Target, the UPF0235 protein FJR47_04130 from Sulfurimonas: MKARDLECIFYEWDRDVLVLNILGTPAAKRDVIGKVRGNQLKVSVKAQPEGGRATDYMVSFLAKEFGVSASNIEVVYGRESIHKQLRIKAPKKLPKVIEYK

Starting binder, a nanobody (VHH) of 119 residues: QVQLVESGGGLVQAGGSLRLSCTASGRTFGIFAYAWFRQAPGKEREFLATVTWIDGDTYYMDSVKGRFTISRDKGKNTVYLQMDSLKPEDTAVYYCTAFSFGRRGREYWGQGTQVTVSS

The two are predicted to dock like this:
Amino acid sequence: MKARDLECIFYEWDRDVLVLNILGTPAAKRDVIGKVRGNQLKVSVKAQPEGGRATDYMVSFLAKEFGVSASNIEVVYGRESIHKQLRIKAPKKLPKVIEYK
Amino acid sequence: QVQLVESGGGLVQAGGSLRLSCTASGRTFGIFAYAWFRQAPGKEREFLATVTWIDGDTYYMDSVKGRFTISRDKGKNTVYLQMDSLKPEDTAVYYCTAFSFGRRGREYWGQGTQVTVSS
């Protein structure tokens, strides 16, 4: 059993859809995919936390990072919260902490 | 499948304190975190604070940091929001929320409890 199997995992695959659990940090100094914390991947964005605007900004940032259009990212919940779940269809690029299916 | 019931709202004078409670029932085993939001008339909902269920880690928005404290009691399936140094601008309906993981995670909402802070 791998060490990763012993920990709660911040992502899972649903066919070609990456289901990603995010701990969001708005109003940051830069846009970055950060470290895993518990069952969530930290993602920081420069956008201010106004309604869903920081989330829309984050979706655009992640679209570039995962090599998809923003329309292929669904916000399942957390548009107005730091706890978010996203579904990313057929990502063409992945951060090192995510393994291909 | 998860129901959240808030209580503890009411009328309080400026400078006063209130403690809100949120009791969860139903299939709660998949919930990893709870949060409090509020919504004043004519304004957007505002995220306030969150607590993780297992570890008890907390995060607060700057607008309430230092005045509000979120906590949980696992034995009672209950989350609290202690609100101190209340101001008239804290007047709002306060909502408890819960978050679950899974391929289609859920965000659950309570019915809300009214908090009114008089001058």

The site is a set of target strands, carrying residues such as E12, D14, R37, Y77, H83, Q85 and R87, together with nearby loops, including E80 to I82. The nanobody's CDR3 lies along the strands, making backbone hydrogen bonds to target Y77, Q85 and R87. CDR1 and CDR2 meet target H83, while framework F37 and F47 rest against the loop just before it. Residues are numbered sequentially along each chain, without an antibody numbering scheme. All structures and binding outcomes here are computational predictions, and none has been measured. Mutations are always in the nanobody, and each candidate is built on and compared with the current lead, initially the starting design.

The first candidate is D57G/R106K. D57 in CDR2 forms a salt bridge with target R37, and R106 in CDR3 only grazes target Y77. Predicted binding is stronger, and both mutations are carried forward. G57 has no lasting contact with the target, while K106 grazes Y77 as arginine did. The contacts do not explain the gain, though they suggest that this salt bridge is dispensable.

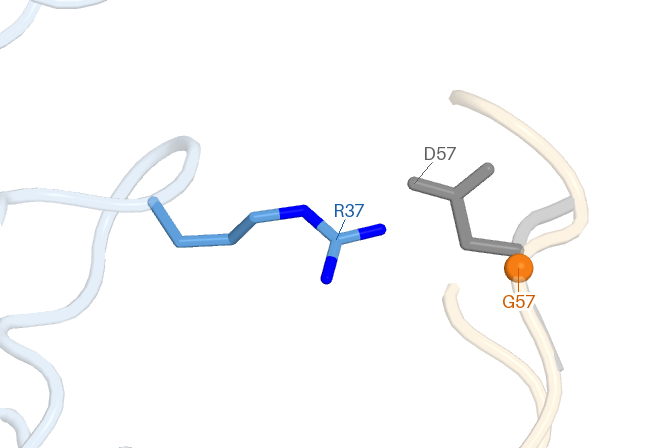
D57G beside target R37, with the old side chain in gray, the new one in orange and target residues in blue. Throughout, dashed lines are the polar contacts of just the one model drawn; a bond that most other predictions lack is treated as absent in the text.

Y59V/G105R changes a CDR2 tyrosine that lies against target I82 and a CDR3 glycine whose backbone hydrogen-bonds to target Q85. Predicted binding is much weaker, and the model finds no reliable placement for the nanobody. Valine may be too short to cover I82, or arginine may crowd a backbone that runs close to the target. The pair does not separate these possibilities.

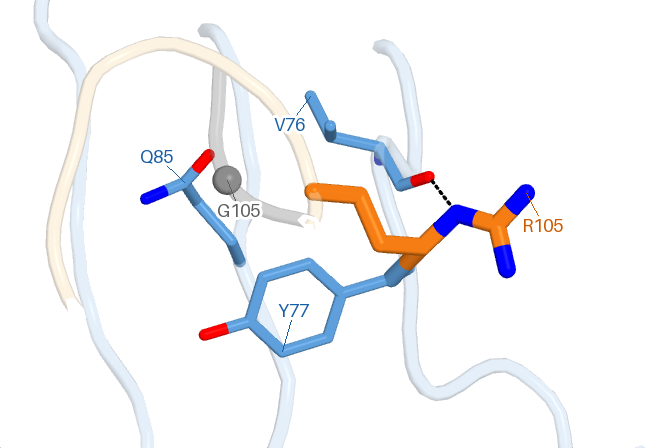
G105R with target V76, Y77 and Q85.

T50A alters a CDR2 threonine that contacts target I82 and H83 and hydrogen-bonds to the histidine. The mutation is predicted to be very harmful, leaving no dependable model of the complex. Alanine lacks both the hydroxyl and the methyl branch of threonine, so it probably gives up a polar bond and a close fit together.

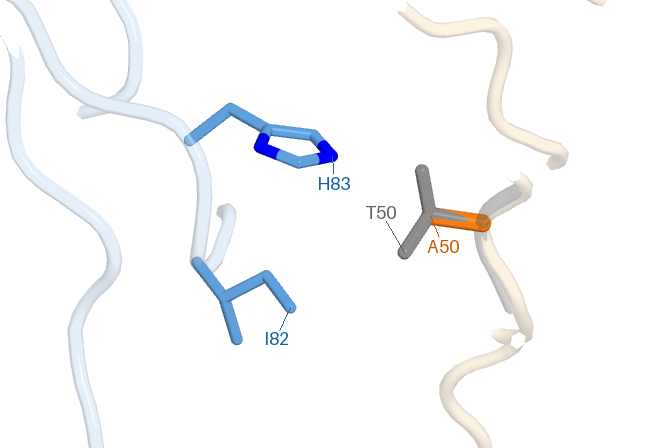
T50A overlaid on the lead's pose, with target I82 and H83.

F99Y/F101L replaces two CDR3 phenylalanines. F99 sits against target Y77, S81 and H83, and F101 against target N21, N39 and Q40. The pair is predicted to be helpful, and this candidate becomes the current lead. Y99 keeps the ring's contacts and adds a hydrogen bond to S81, while the smaller L101 still meets N21 and N39 but leaves Q40. Adding a polar bond without sacrificing packing is a plausible benefit, although neither mutation is tested alone.

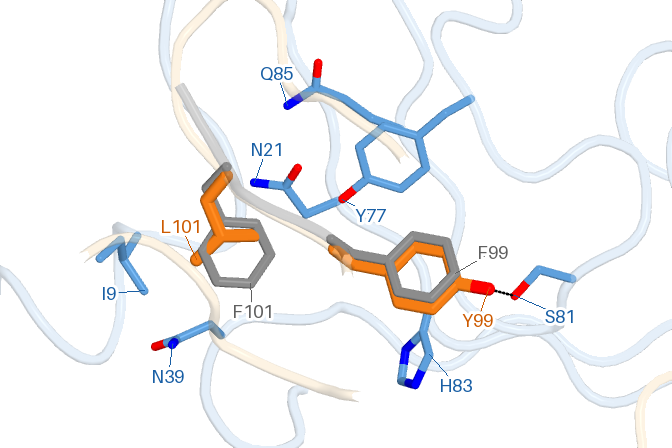
F99Y/F101L among target N21, N39, Y77, S81 and H83.

In the current lead, R104 of CDR3 forms a salt bridge with target E74 while lying near the like charge of target R87. With R104N, predicted binding is much weaker. Asparagine makes no persistent contact, and the backbone hydrogen bond of the neighboring nanobody R103 shifts from target R87 to E12. Reaching E74 appears to be worth more than relieving any repulsion from R87.

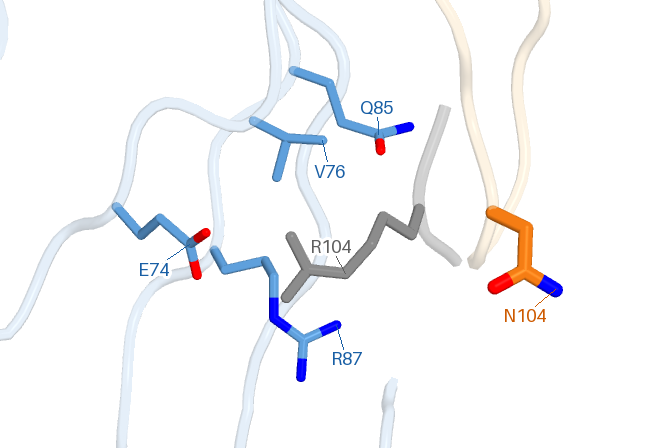
R104N with target E74, V76, Q85 and R87.

T52I changes a CDR2 residue that has no regular contact with the target. Predicted binding is stronger, and I52 joins the current lead. The isoleucine itself only brushes target R37, Q40 and H83, but contacts appear elsewhere: nanobody E44 forms a salt bridge with target R53, nanobody D55 forms one with target R37, and nanobody Y59 meets target L23. The larger nonpolar side chain may act indirectly, settling CDR2 or adjusting how the whole domain sits.

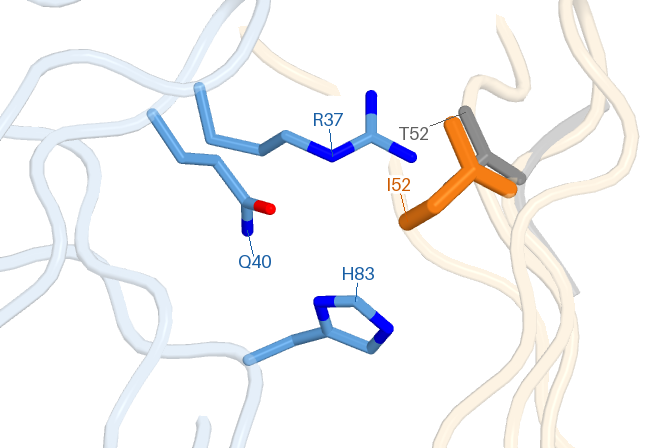
T52I near target R37, Q40 and H83.

F32Y adds a hydroxyl to the CDR1 ring that rests on target Q40 and H83. This is predicted to be harmful, so F32 stays. Y32 hydrogen-bonds to target Q40 and Y77 and still lies against Q40, but the packing on H83 disappears, as does the salt bridge from nanobody E44 to target R53. The same chemical change made at position 99 preserved packing, whereas here the new bonds seem to come at the expense of fit.

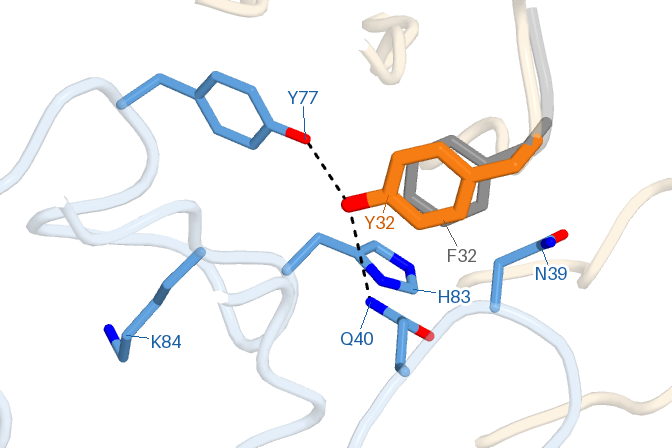
F32Y with target N39, Q40, Y77 and H83.

S100I/R104I puts two isoleucines into CDR3. S100 hydrogen-bonds through its backbone to target Y77, and R104 pairs with target E74 and now also lies against R87. Predicted binding is far weaker, with no credible docked arrangement. Losing the arginine could be enough to account for this, given R104N. A bulky branch at position 100 might also disturb the backbone bond, but its effect is not isolated.

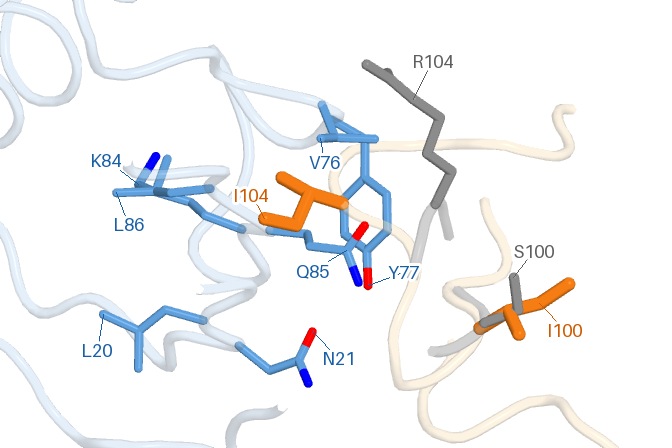
S100I/R104I overlaid on the lead's pose, with target N21, V76, Y77 and Q85.

T50K places a long, positively charged side chain where threonine meets target I82 and hydrogen-bonds to H83. The mutation is predicted to be strongly harmful, and the complex cannot be modelled with confidence. Lysine can donate hydrogen bonds, but its amine lies much farther from the backbone than threonine's hydroxyl. Like alanine, it probably cannot reproduce the short-range fit against H83.

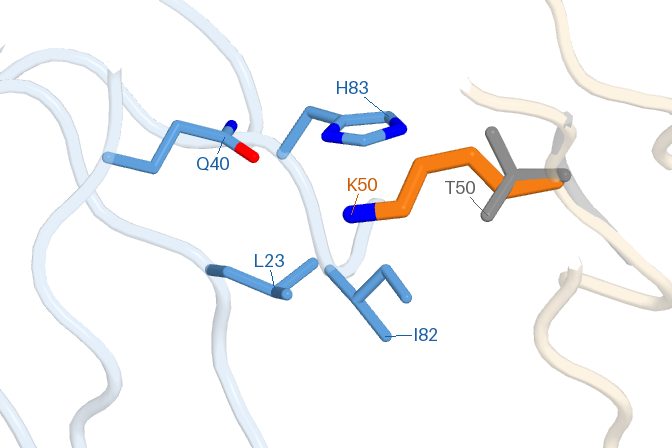
T50K overlaid on the lead's pose, with target L23, Q40, I82 and H83.

In Y59D/R104Y, the tyrosine being replaced covers target L23 and I82 and hydrogen-bonds to R37, and the arginine is the partner of target E74. The candidate's predicted binding is much weaker. D59 gains a salt bridge with R37 but gives up the nonpolar packing, and Y104 only skims target Q85 and R87. Nanobody E44 and D55 lose their salt bridges, and F47 leaves target S81. The new charge pair seems poor compensation for such widespread losses.

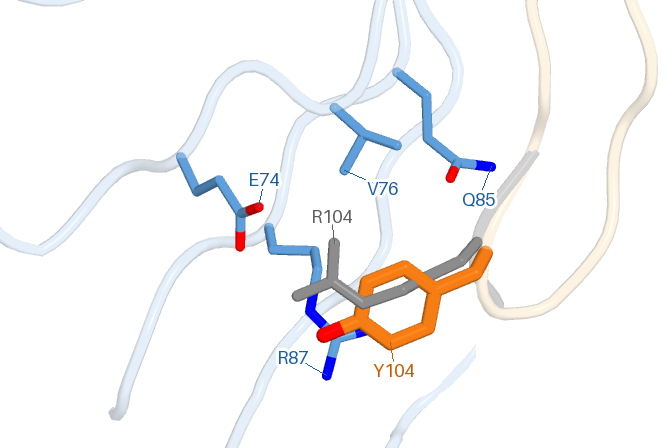
R104Y with target E74, V76, Q85 and R87.

Y99D/R103F removes the ring that contacts target Y77, S81 and H83, along with an arginine that lies across target E12 and D14 and forms a salt bridge with D14. Together they are predicted to be very harmful. D99 retains only the contact with Y77. F103 keeps the packing and the backbone bond to target R87, but offers the acidic residues no opposite charge. Both the lost aromatic surface and the lost charge may contribute.

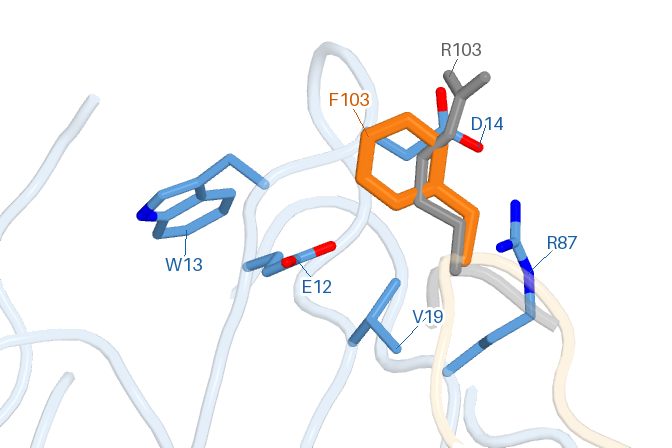
R103F with target E12, W13, D14, V19 and R87.

R103K exchanges that same arginine, beside target E12 and D14, for the other long basic residue. The mutation is predicted to be harmless, with binding essentially unchanged, and the current lead keeps R103. Lysine preserves the packing and the backbone bond to R87, though the salt bridge with D14 is absent. A positive charge near the acidic patch may be sufficient without a specific pairing.

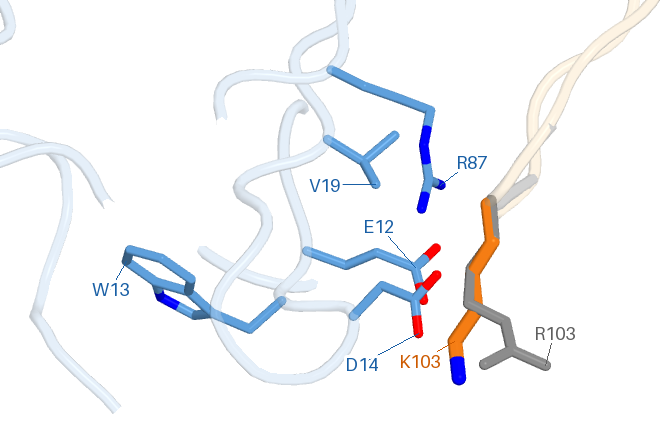
R103K with target E12, W13, D14, V19 and R87.

L101Y/G105M enlarges two CDR3 residues: the leucine against target N21 and N39, and the glycine bonded through its backbone to target Q85. Predicted binding is much weaker, and no trustworthy pose emerges. Position 101 held an aromatic ring in the starting design, so suspicion falls more on position 105, where a side chain may not fit. That remains an inference, since glycine is never replaced on its own.

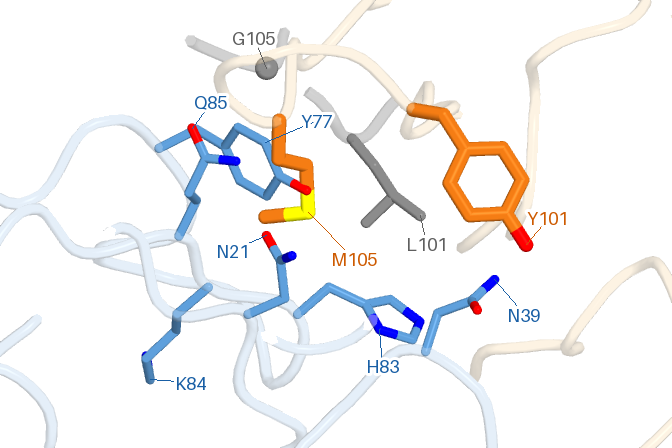
L101Y/G105M overlaid on the lead's pose, with target N21, N39, Y77 and Q85.

L101I/R104Y swaps the leucine on target N21 and N39 for its isomer and replaces the arginine paired with target E74. Here predicted binding is weaker. I101 keeps the leucine's contacts, while Y104 makes only glancing contact with target D14 and Q85. The missing salt bridge is the likelier cause. The milder loss than with Y59D/R104Y also hints that Y59D carried a cost of its own.

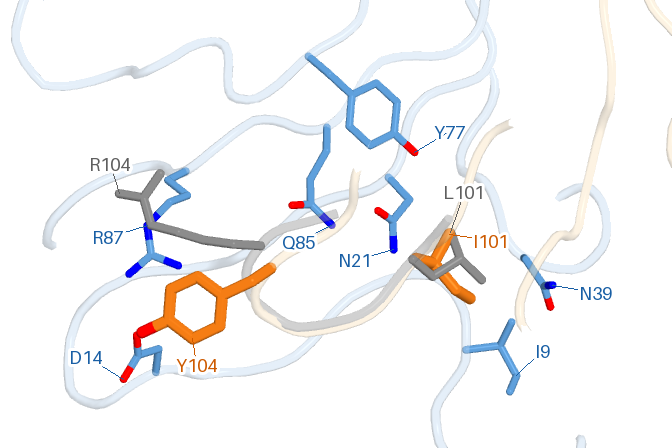
L101I/R104Y with target D14, N21, N39, Q85 and R87.

R103L/K106L removes two positive charges from CDR3, one beside target E12 and D14 and the other at the fringe of target Y77. The combination is predicted to be harmful. L103 retains the packing and backbone bond, and L106 still grazes Y77. Since K103 had the same contacts as L103 at no cost, lost electrostatic attraction is a reasonable explanation, although it cannot be assigned to one position.

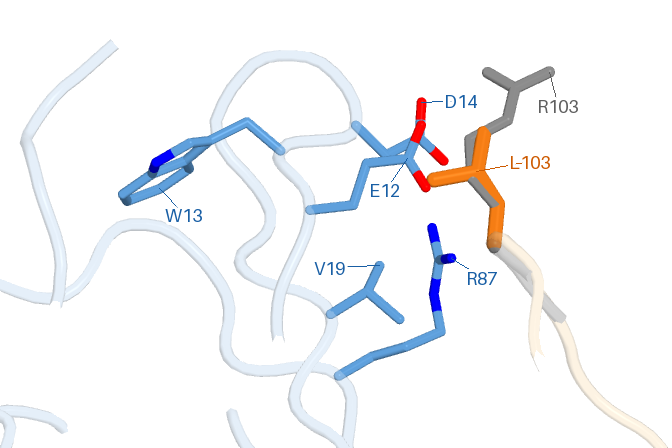
R103L with target E12, W13, D14, V19 and R87.

T50L offers a larger nonpolar side chain in place of the threonine touching target I82 and H83. Predicted binding is far weaker, and the nanobody has no well-defined position on the target. Leucine might suit I82, but its side chain cannot hydrogen-bond to H83. With alanine and lysine faring as badly, the site seems to need threonine's combination of compact shape and hydroxyl.

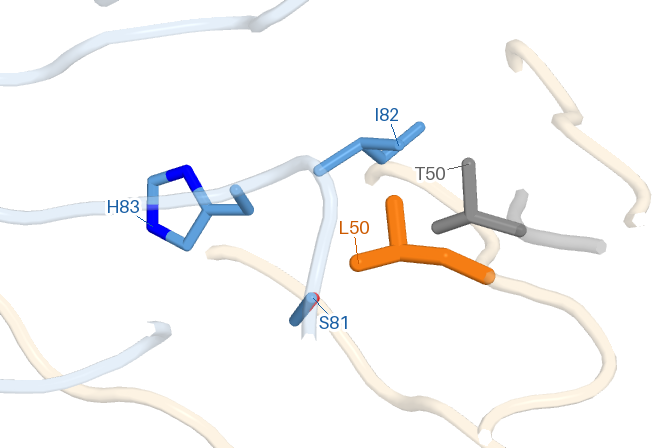
T50L with target S81, I82 and H83.

R104A trims the arginine that pairs with target E74 and lies along R87 to a methyl group. Predicted binding is weaker, and the current lead stands. Alanine has no sustained target contact, and the distant salt bridge from nanobody E44 to target R53 is lost too. This again points to the value of reaching E74, though the contacts do not explain why alanine costs less than asparagine.

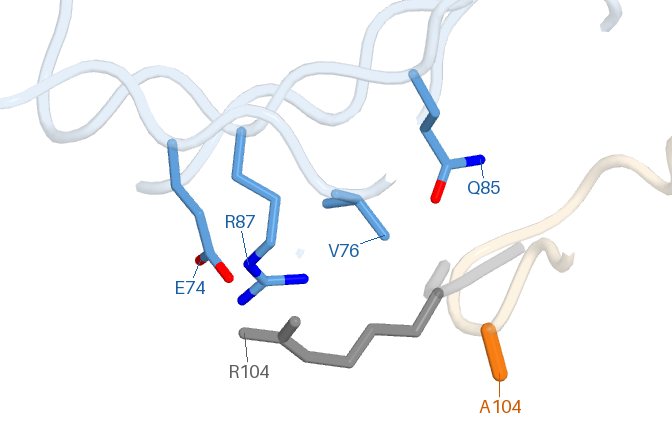
R104A with target E74, V76, Q85 and R87.

The best design overall carries T52I/D57G/F99Y/F101L/R106K. Its interface is modelled with confidence, and its predicted binding is much stronger than that of the starting nanobody.

Final sequence: QVQLVESGGGLVQAGGSLRLSCTASGRTFGIFAYAWFRQAPGKEREFLATVIWIDGGTYYMDSVKGRFTISRDKGKNTVYLQMDSLKPEDTAVYYCTAYSLGRRGKEYWGQGTQVTVSS

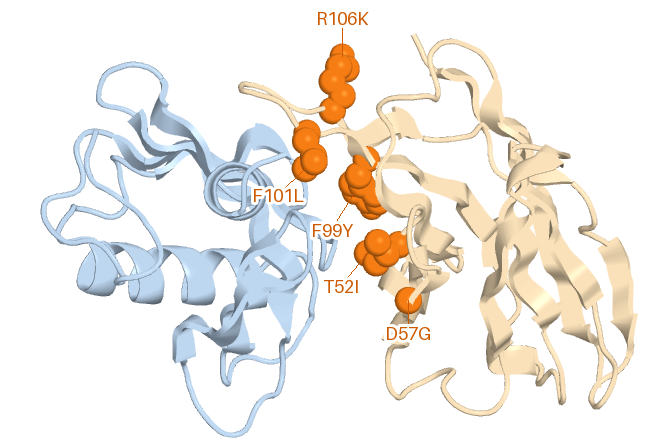
The final complex, with the target in pale blue, the nanobody in pale orange and side chains that differ from the start as orange spheres.

Against this target, the predictions favor a close fit around Y77 and the stretch from S81 to H83. On the nanobody, that means threonine at 50, phenylalanine at 32 and, on the evidence of paired mutations, tyrosine at 59 and 99. Isoleucine at 52 appears to support the surrounding contacts, and aspartate at 57 is not needed.

In CDR3, the predictions favor arginine at 104 to reach target E74, either arginine or lysine at 103 beside target E12 and D14, and a moderately sized nonpolar residue such as leucine at 101. S100, G102 and G105 supply backbone bonds to target Y77 and Q85 and are probably best left small, although G102 is untested and the others are changed only in pairs. The changes to avoid are replacing T50, stripping positive charge from 103 or 104, and trading established aromatic packing for an extra hydrogen bond or salt bridge.